# Editing a nanobody against a clostridial Se/S carrier-like protein

The target is a putative Se/S carrier protein-like domain-containing protein from Clostridia, possibly just one domain of it.

Target sequence: MRADTYYMLSFESTHEAIAAQRRFKDRVPVCVMPTLRAVQAGCGISLRVEAQDAKKLKAAIPNGLEAGWRLFWVQGGAPVKIEAEDL

Starting nanobody, numbered sequentially: QVQLQESGGGLVQAGGSLRLSCAASGSTSKIKAMGWYRQAPGKQRELLASILRSGNSWYADSVKDRFTISRDNAKNTVYLQINSLKPEDTAVYYCNSVILGPGDRPEQYWGQGTQVTVSS

The two are predicted to dock like this:
Amino acid sequence: MRADTYYMLSFESTHEAIAAQRRFKDRVPVCVMPTLRAVQAGCGISLRVEAQDAKKLKAAIPNGLEAGWRLFWVQGGAPVKIEAEDL
Amino acid sequence: QVQLQESGGGLVQAGGSLRLSCAASGSTSKIKAMGWYRQAPGKQRELLASILRSGNSWYADSVKDRFTISRDNAKNTVYLQINSLKPEDTAVYYCNSVILGPGDRPEQYWGQGTQVTVSS
């Protein structure tokens, strides 16, 4: 059973999602996931980052989130919007 | 490890209000998030509200106009104000915390629950 607490990174376009996935390759383990329905995003795919990889994710975004990116702590299917400082 | 103690449940008439409290003790500096769930007989446990250490919060659509989660960091306590209660809100309400355990792996801790019963 996969953990039901994790981070989700959402994007405004598929190009942004693909670019982020490539940026994170070999730096942060990520999995593609459907964007949760509660999140109003421009694109239907998001990246899942496991909770234990928060520090790796923070290190991969030293200047914070790119414009259009949103970051969520997901708990029980509920996306709580957070900022990079919350990692 | 974290211990959670709920209080504030009870019997209330429809239209009434209750404030639930959840006091956390133990390794509270590692708490990432706290939240409230409920479980009615024959139903699955559902997340109602969650609040992060930062104060960021989330509510289920079914309760967002009636319930308010808040926290008192000095007391390591979260509250759930539940207003305009309906008989369908009758359930056991559980406090939950998520902490980062060894290897920063998430671990959940639960209170024993507090009964809320809403009569018409």
């Amino acid at each position: 059973m996969r953990a039901d607490t994790y981070y989700m990174l959402s994007f405004e376009s598929t190009h942004e999602a693909i670019a982020a996935q490539r940026r994170f390759k070999d730096r942060v383990p990520v999995c593609v996931m459907p964007t949760l329905r509660a999140v109003q995003a421009g694109c239907g795919i998001s990246l899942r980052v496991e909770a234990q990889d928060a520090k790796k994710l923070k290190a991969a975004i030293p200047n914070g989130l790119e414009a259009g990116w949103r970051l969520f702590w997901v708990q029980g299917g509920a996306p709580v919007k957070i900022e990079a400082e919350d990692l | 490890q974290v211990q959670l103690q709920e209080s504030g449940g009870g019997l209330v008439q429809a239209g009434g209000s209750l404030r639930l409290s959840c006091a956390a003790s133990g390794s509270t500096s590692k708490i990432k998030a706290m939240g409230w769930y409920r479980q009615a007989p024959g139903k699955q446990r559902e997340l109602l509200a969650s609040i992060l250490r930062s104060g960021n919060s989330w509510y289920a659509d079914s309760v967002k106009d009636r319930f308010t989660i808040s926290r008192d960091n000095a007391k390591n306590t979260v509250y759930l104000q539940i207003n305009s209660l309906k008989p369908e809100d009758t359930a056991v309400y559980y406090c939950n915390s998520v902490i980062l355990g060894p290897g920063d792996r998430p671990e959940q801790y639960w209170g024993q629950g507090t009964q809320v019963t809403v009569s018409s």

All structures and binding effects here are model predictions, and experiments might show something different.

## Round 1: D104T

Q: What does D104T do in the binder's CDR3?

A: It leaves predicted binding about the same. D104 forms a salt bridge with target K55 and rests against target Q52, whereas threonine only grazes Q52. Binder L100 gains contact with target A51, and the salt bridge appears dispensable. The starting design stays.

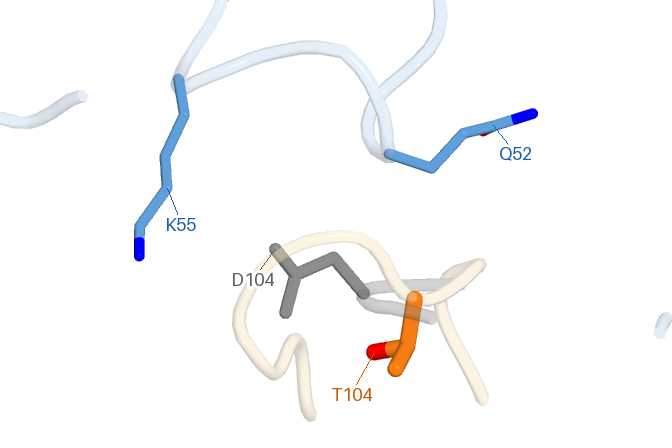
D104T near target Q52 and K55, with the old side chain gray, the new one orange and target residues blue. The close-ups each come from a single predicted structure, whose polar contacts are dashed; only those that persist from model to model count as bonds in the text.

## Round 2: P106T

Q: How does P106T, also in CDR3, fare?

A: It is predicted to impair binding and is dropped. P106 sits against target A51, but the variant cannot be placed confidently. Proline's ring may hold the loop in a useful shape.

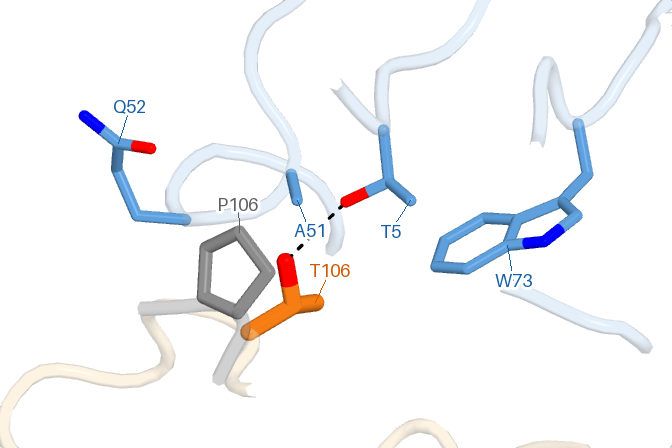
P106T with target T5, A51, Q52 and W73.

## Round 3: V98W

Q: What follows from V98W in CDR3?

A: The edit is predicted to impair binding greatly and is discarded. V98 lies against target W73. Tryptophan yields no reliable pose, perhaps because its rings are too bulky here.

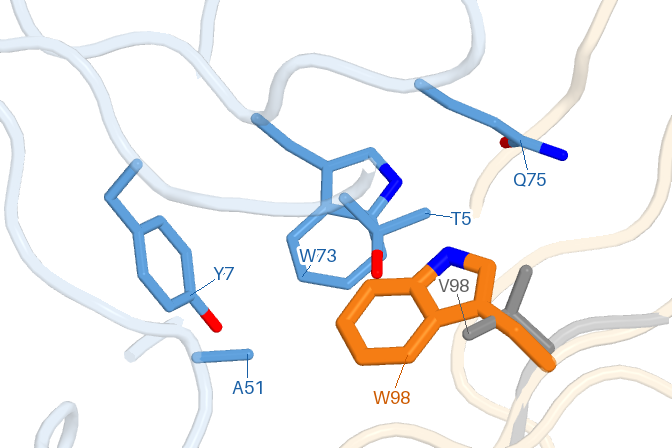
V98W overlaid on the earlier design's pose, with target T5, Y7, W73 and Q75.

## Round 4: V98L

Q: And V98L at the same position?

A: This too is predicted to impair binding greatly, so valine stays. No dependable pose emerges to replace its contact with target W73. Leucine is hydrophobic but branches farther from the backbone, which suggests that shape matters.

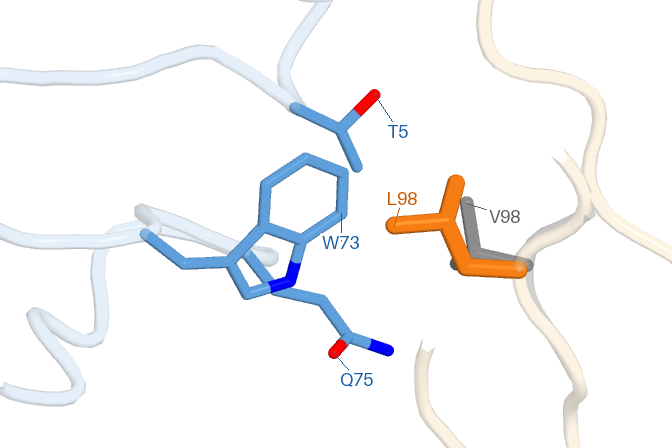
V98L overlaid on the earlier design's pose, with target T5, W73 and Q75.

## Round 5: K32V

Q: What is the effect of K32V in CDR1?

A: It is predicted to impair binding severely and is rejected. K32 lies along target W73 and hydrogen-bonds to target Y7 and the backbone of target D86. The variant's placement is uncertain, but valine lacks both the reach and the amino group for those bonds.

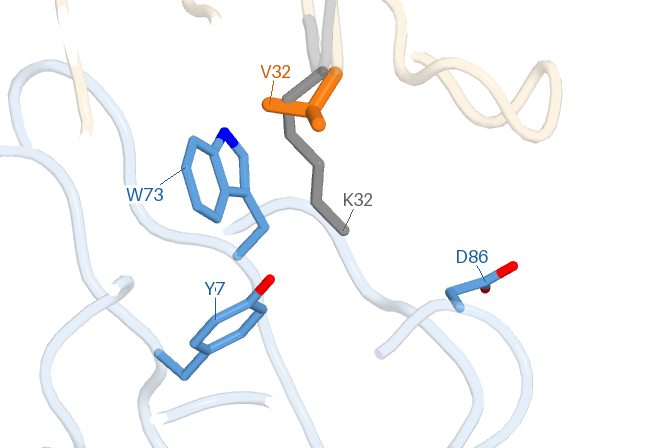
K32V overlaid on the earlier design's pose, with target Y7, W73 and D86.

## Round 6: N96D

Q: How does N96D in CDR3 turn out?

A: It is predicted to impair binding, so asparagine stays. Both side chains hydrogen-bond to target Q75, although binder Q108 loses its bond to target D4. A negative charge may be costly to bury here.

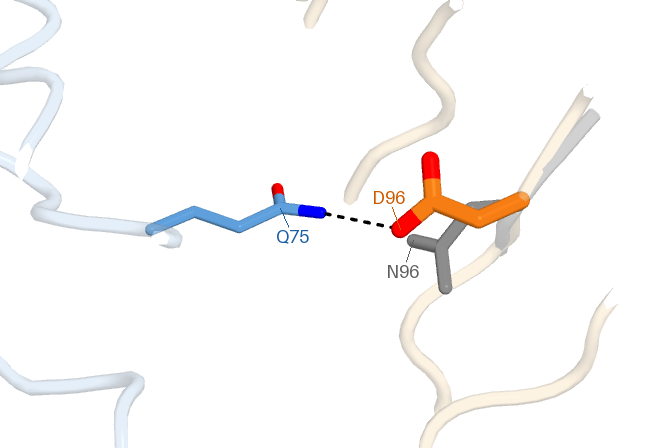
N96D with target Q75.

## Round 7: Q108S

Q: What does Q108S do in CDR3?

A: Predicted binding hardly changes, and the edit is not kept. Q108 hydrogen-bonds to target D4, while serine makes no lasting contact. Binder P106 now meets target T5. The D4 bond seems to matter little, making it an unlikely explanation for round 6.

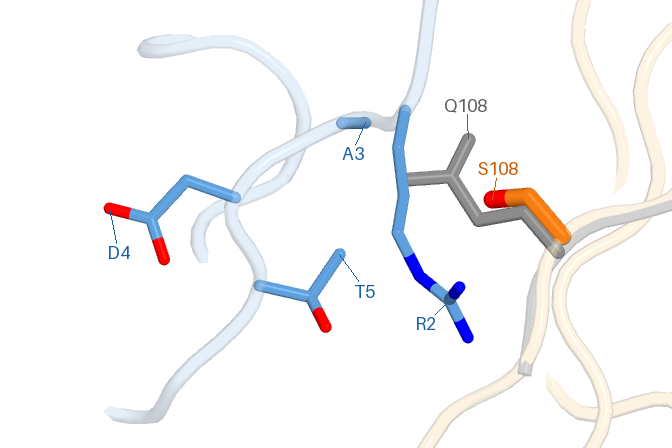
Q108S with target R2, A3, D4 and T5.

## Round 8: N56L

Q: What comes of N56L in CDR2?

A: Binding is predicted to stay about level, so the edit is set aside. A hydrogen bond to the backbone of target K81 gives way to hydrophobic contact with target I82, and binder W58 loses touch with target P79. These changes may roughly cancel.

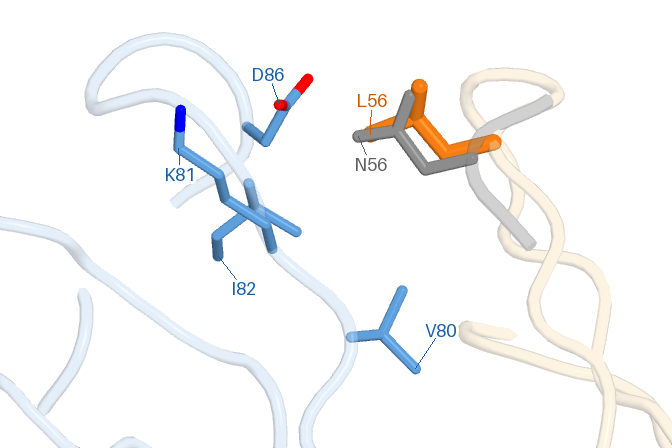
N56L with target V80, K81, I82 and D86.

## Round 9: N56S

Q: What about N56S?

A: Again predicted binding is essentially unchanged, and N56 stays. Serine bonds to target D86 instead of the K81 backbone. Binder S54 also bonds to D86, and binder L47 meets target Q75. Position 56 seems able to use several partners.

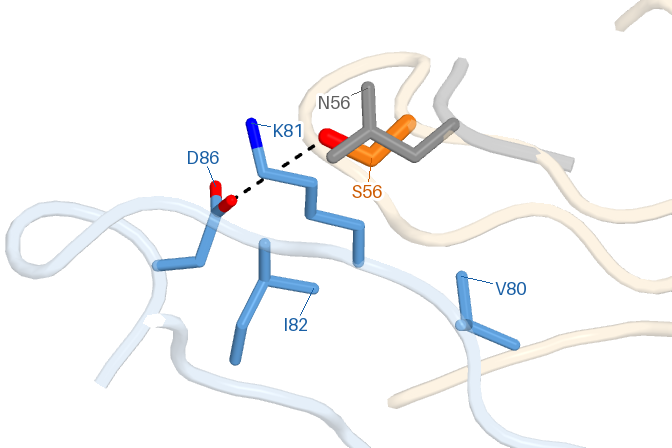
N56S with target V80, K81, I82 and D86.

## Round 10: V98I

Q: How does V98I in CDR3 compare?

A: It is predicted to improve binding and joins the best design so far. Valine contacts target W73, while isoleucine also reaches A3, T5 and Q75. Some hydrogen bonds go, including binder N96's to target Q75, and binder Q108 shifts toward target M1 and A3. Isoleucine keeps valine's branch near the backbone and adds a carbon, probably filling space in a way leucine and tryptophan cannot.

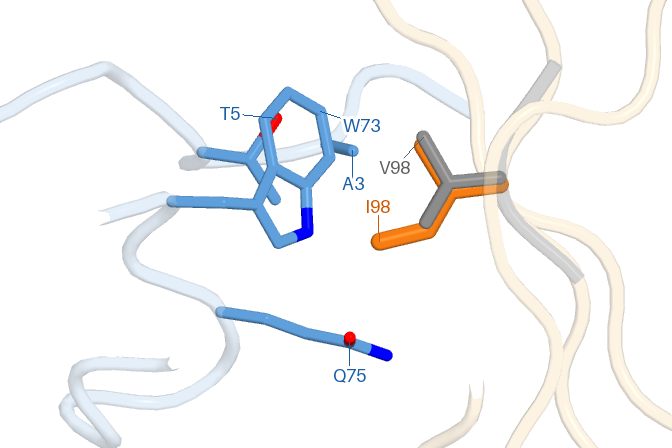
V98I with target A3, T5, W73 and Q75.

## Round 11: A33S

Q: What happens with A33S in CDR1?

A: The edit is predicted to improve binding and is carried forward with V98I. Alanine only brushes target W73 and Q75, whereas serine hydrogen-bonds to both. Binder Y37 gains a bond to Q75 as binder S50 loses one, and binder K32 settles against target Y7. A small hydroxyl appears to satisfy nearby polar groups without crowding them.

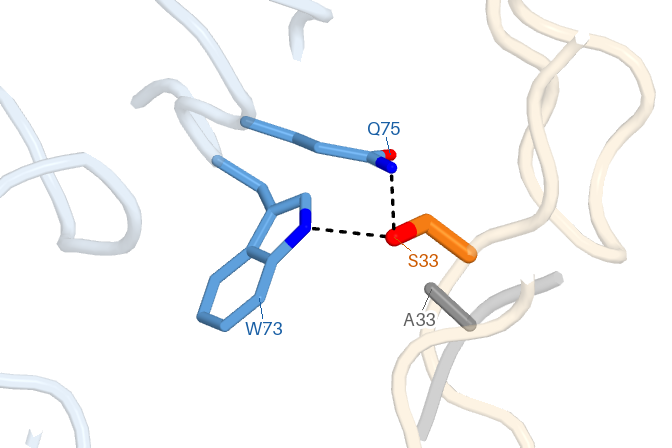
A33S with target W73 and Q75.

## Round 12: K32W

Q: What does K32W do in CDR1?

A: It is predicted to impair binding greatly against the best design so far, and is dropped. Tryptophan still touches target W73 but loses lysine's bonds to target Y7 and the D86 backbone. Binder S33 also loses its bond to W73. Together with K32V, this suggests that hydrophobic contact cannot replace lysine's polar tip.

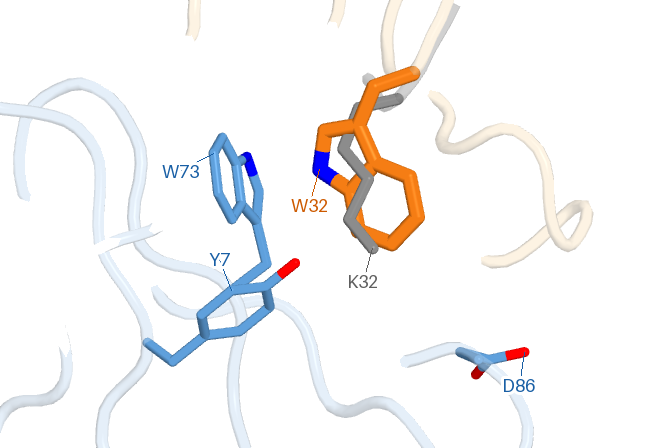
K32W with target Y7, W73 and D86.

## Round 13: R105M

Q: How does R105M in CDR3 fare?

A: It makes little difference to predicted binding and is not adopted. Arginine has no persistent target contact, while methionine leans against target Q52. That added contact apparently contributes little.

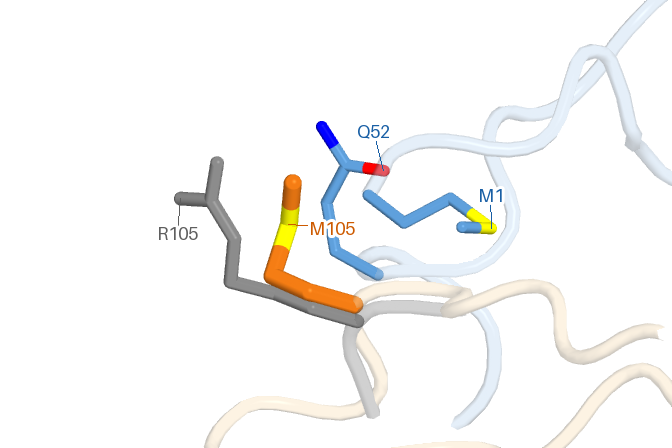
R105M with target M1 and Q52.

## Round 14: I98L

Q: What is the result of I98L in CDR3?

A: It is predicted to impair binding severely, so I98 remains. Isoleucine fits against target T5, W73 and Q75, but leucine again gives no trustworthy pose. The two are isomers, pointing to branching rather than size.

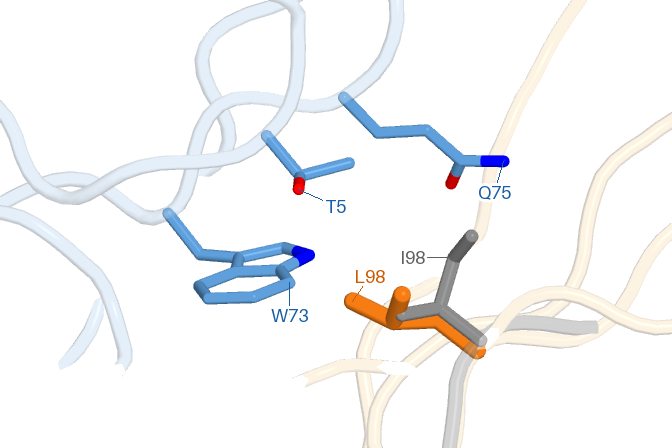
I98L overlaid on the earlier design's pose, with target T5, W73 and Q75.

## Round 15: S57L

Q: What follows from S57L in CDR2?

A: This edit is predicted to impair binding and is rejected. Both residues merely skim target V80. Elsewhere, binder S33 and Y37 lose their bonds to target W73 and Q75 respectively, while binder S50 regains Q75. Any effect is probably indirect.

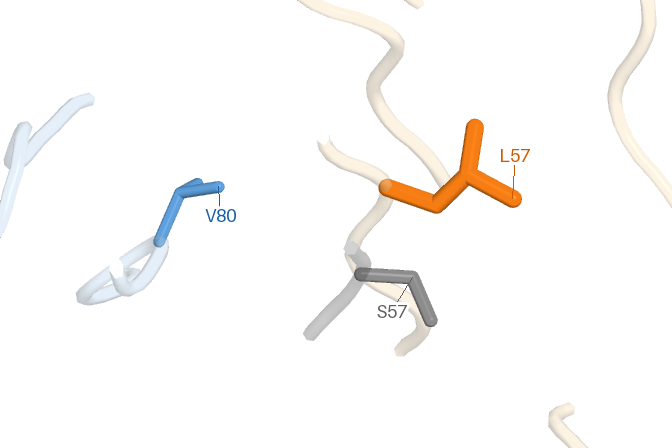
S57L with target V80.

## Round 16: W58K

Q: And W58K, next door in CDR2?

A: It is predicted to impair binding greatly and is discarded. W58 covers target A78 and P79, whereas the variant has no convincing placement. A flexible, charged lysine is probably a poor substitute for a broad ring on this nonpolar patch.

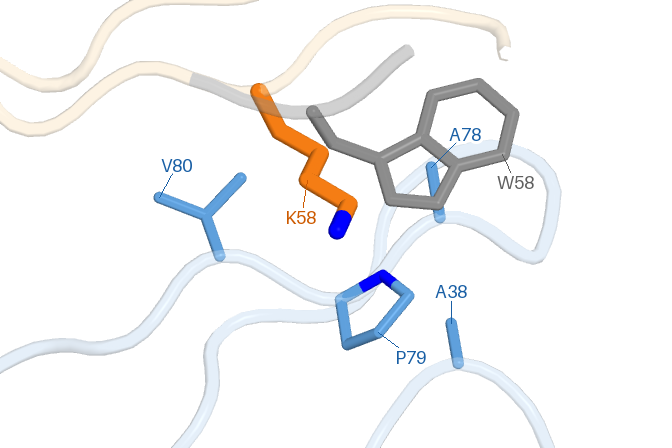
W58K overlaid on the earlier design's pose, with target A38, A78, P79 and V80.

## Round 17: S57T

Q: How does S57T in CDR2 turn out?

A: It is predicted to impair binding, so serine stays. Threonine also just skims target V80, and binder S33 and Y37 lose the same bonds as with leucine. Both replacements are larger than serine and may disturb the loop, though the direct contacts offer no explanation.

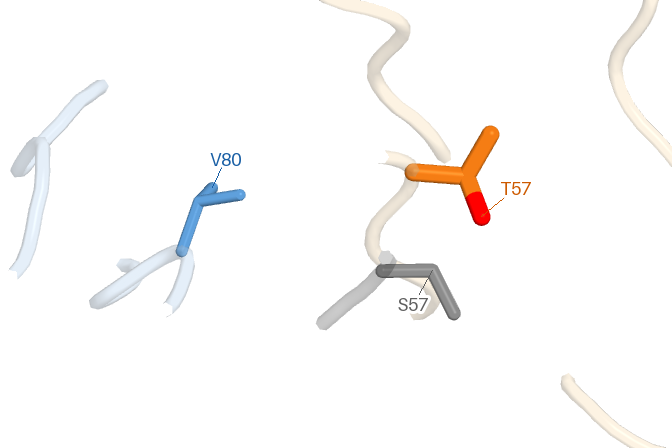
S57T with target V80.

## Round 18: S50I

Q: What does S50I do in CDR2?

A: It is predicted to improve binding and enters the best design so far. Serine has only glancing contact with target Q75, A78 and V80, while isoleucine nestles against Q75 and V80. Binder L52 and W58 gain contact with target W73 and V80 respectively, suggesting a fuller hydrophobic cluster. The S33 and Y37 bonds lost in the position 57 variants go here too, so their loss need not be decisive.

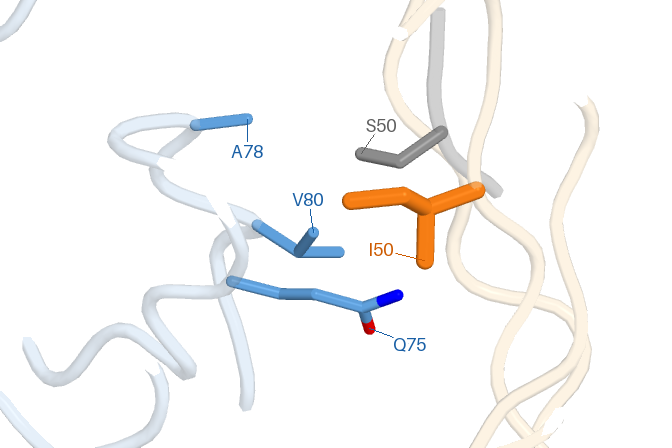
S50I with target Q75, A78 and V80.

## Round 19: L52I

Q: What comes of L52I in CDR2?

A: Predicted binding holds about steady, and leucine is retained. L52 touches target W73 and V80, while isoleucine touches V80 and I82. Binder S33 regains its bond to W73, possibly compensating.

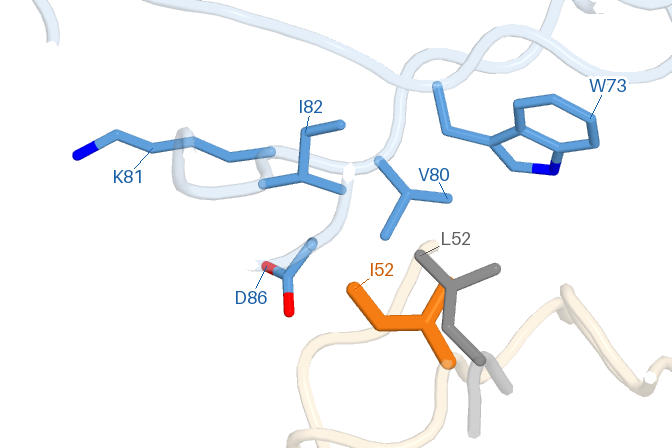
L52I with target W73, V80, K81, I82 and D86.

## The resulting design

The best design overall carries A33S, S50I and V98I. It is predicted to bind far better than the starting nanobody, with a confidently modelled interface.

Final sequence: QVQLQESGGGLVQAGGSLRLSCAASGSTSKIKSMGWYRQAPGKQRELLAIILRSGNSWYADSVKDRFTISRDNAKNTVYLQINSLKPEDTAVYYCNSIILGPGDRPEQYWGQGTQVTVSS

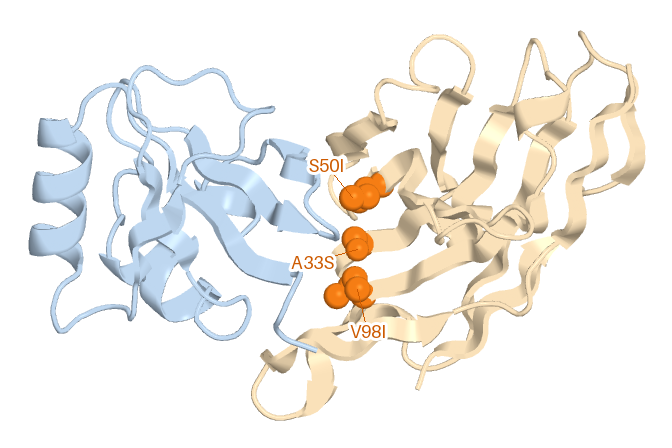
The final complex, with the target pale blue, the binder pale orange and side chains that differ from the start as orange spheres.

## What this target wants from a binder

The predictions favor close packing on the target's strand surface around W73, Q75 and V80. On the binder, that means isoleucine at 98 against target T5, W73 and Q75, isoleucine at 50 against Q75 and V80, and leucine or isoleucine at 52. Tryptophan at 58 covers target A78, P79 and V80, and proline at 106 meets target A51.

The favored polar residues are lysine at 32, reaching along target W73 to bond with Y7, and serine at 33 and asparagine at 96, both bonding to target Q75. Binder positions 56, 104, 105 and 108 tolerate the replacements tried.

The predictions argue most strongly against leucine or tryptophan at 98, valine or tryptophan at 32, and lysine at 58. They also disfavor aspartate at 96, threonine at 106, and leucine or threonine in place of the small serine at 57.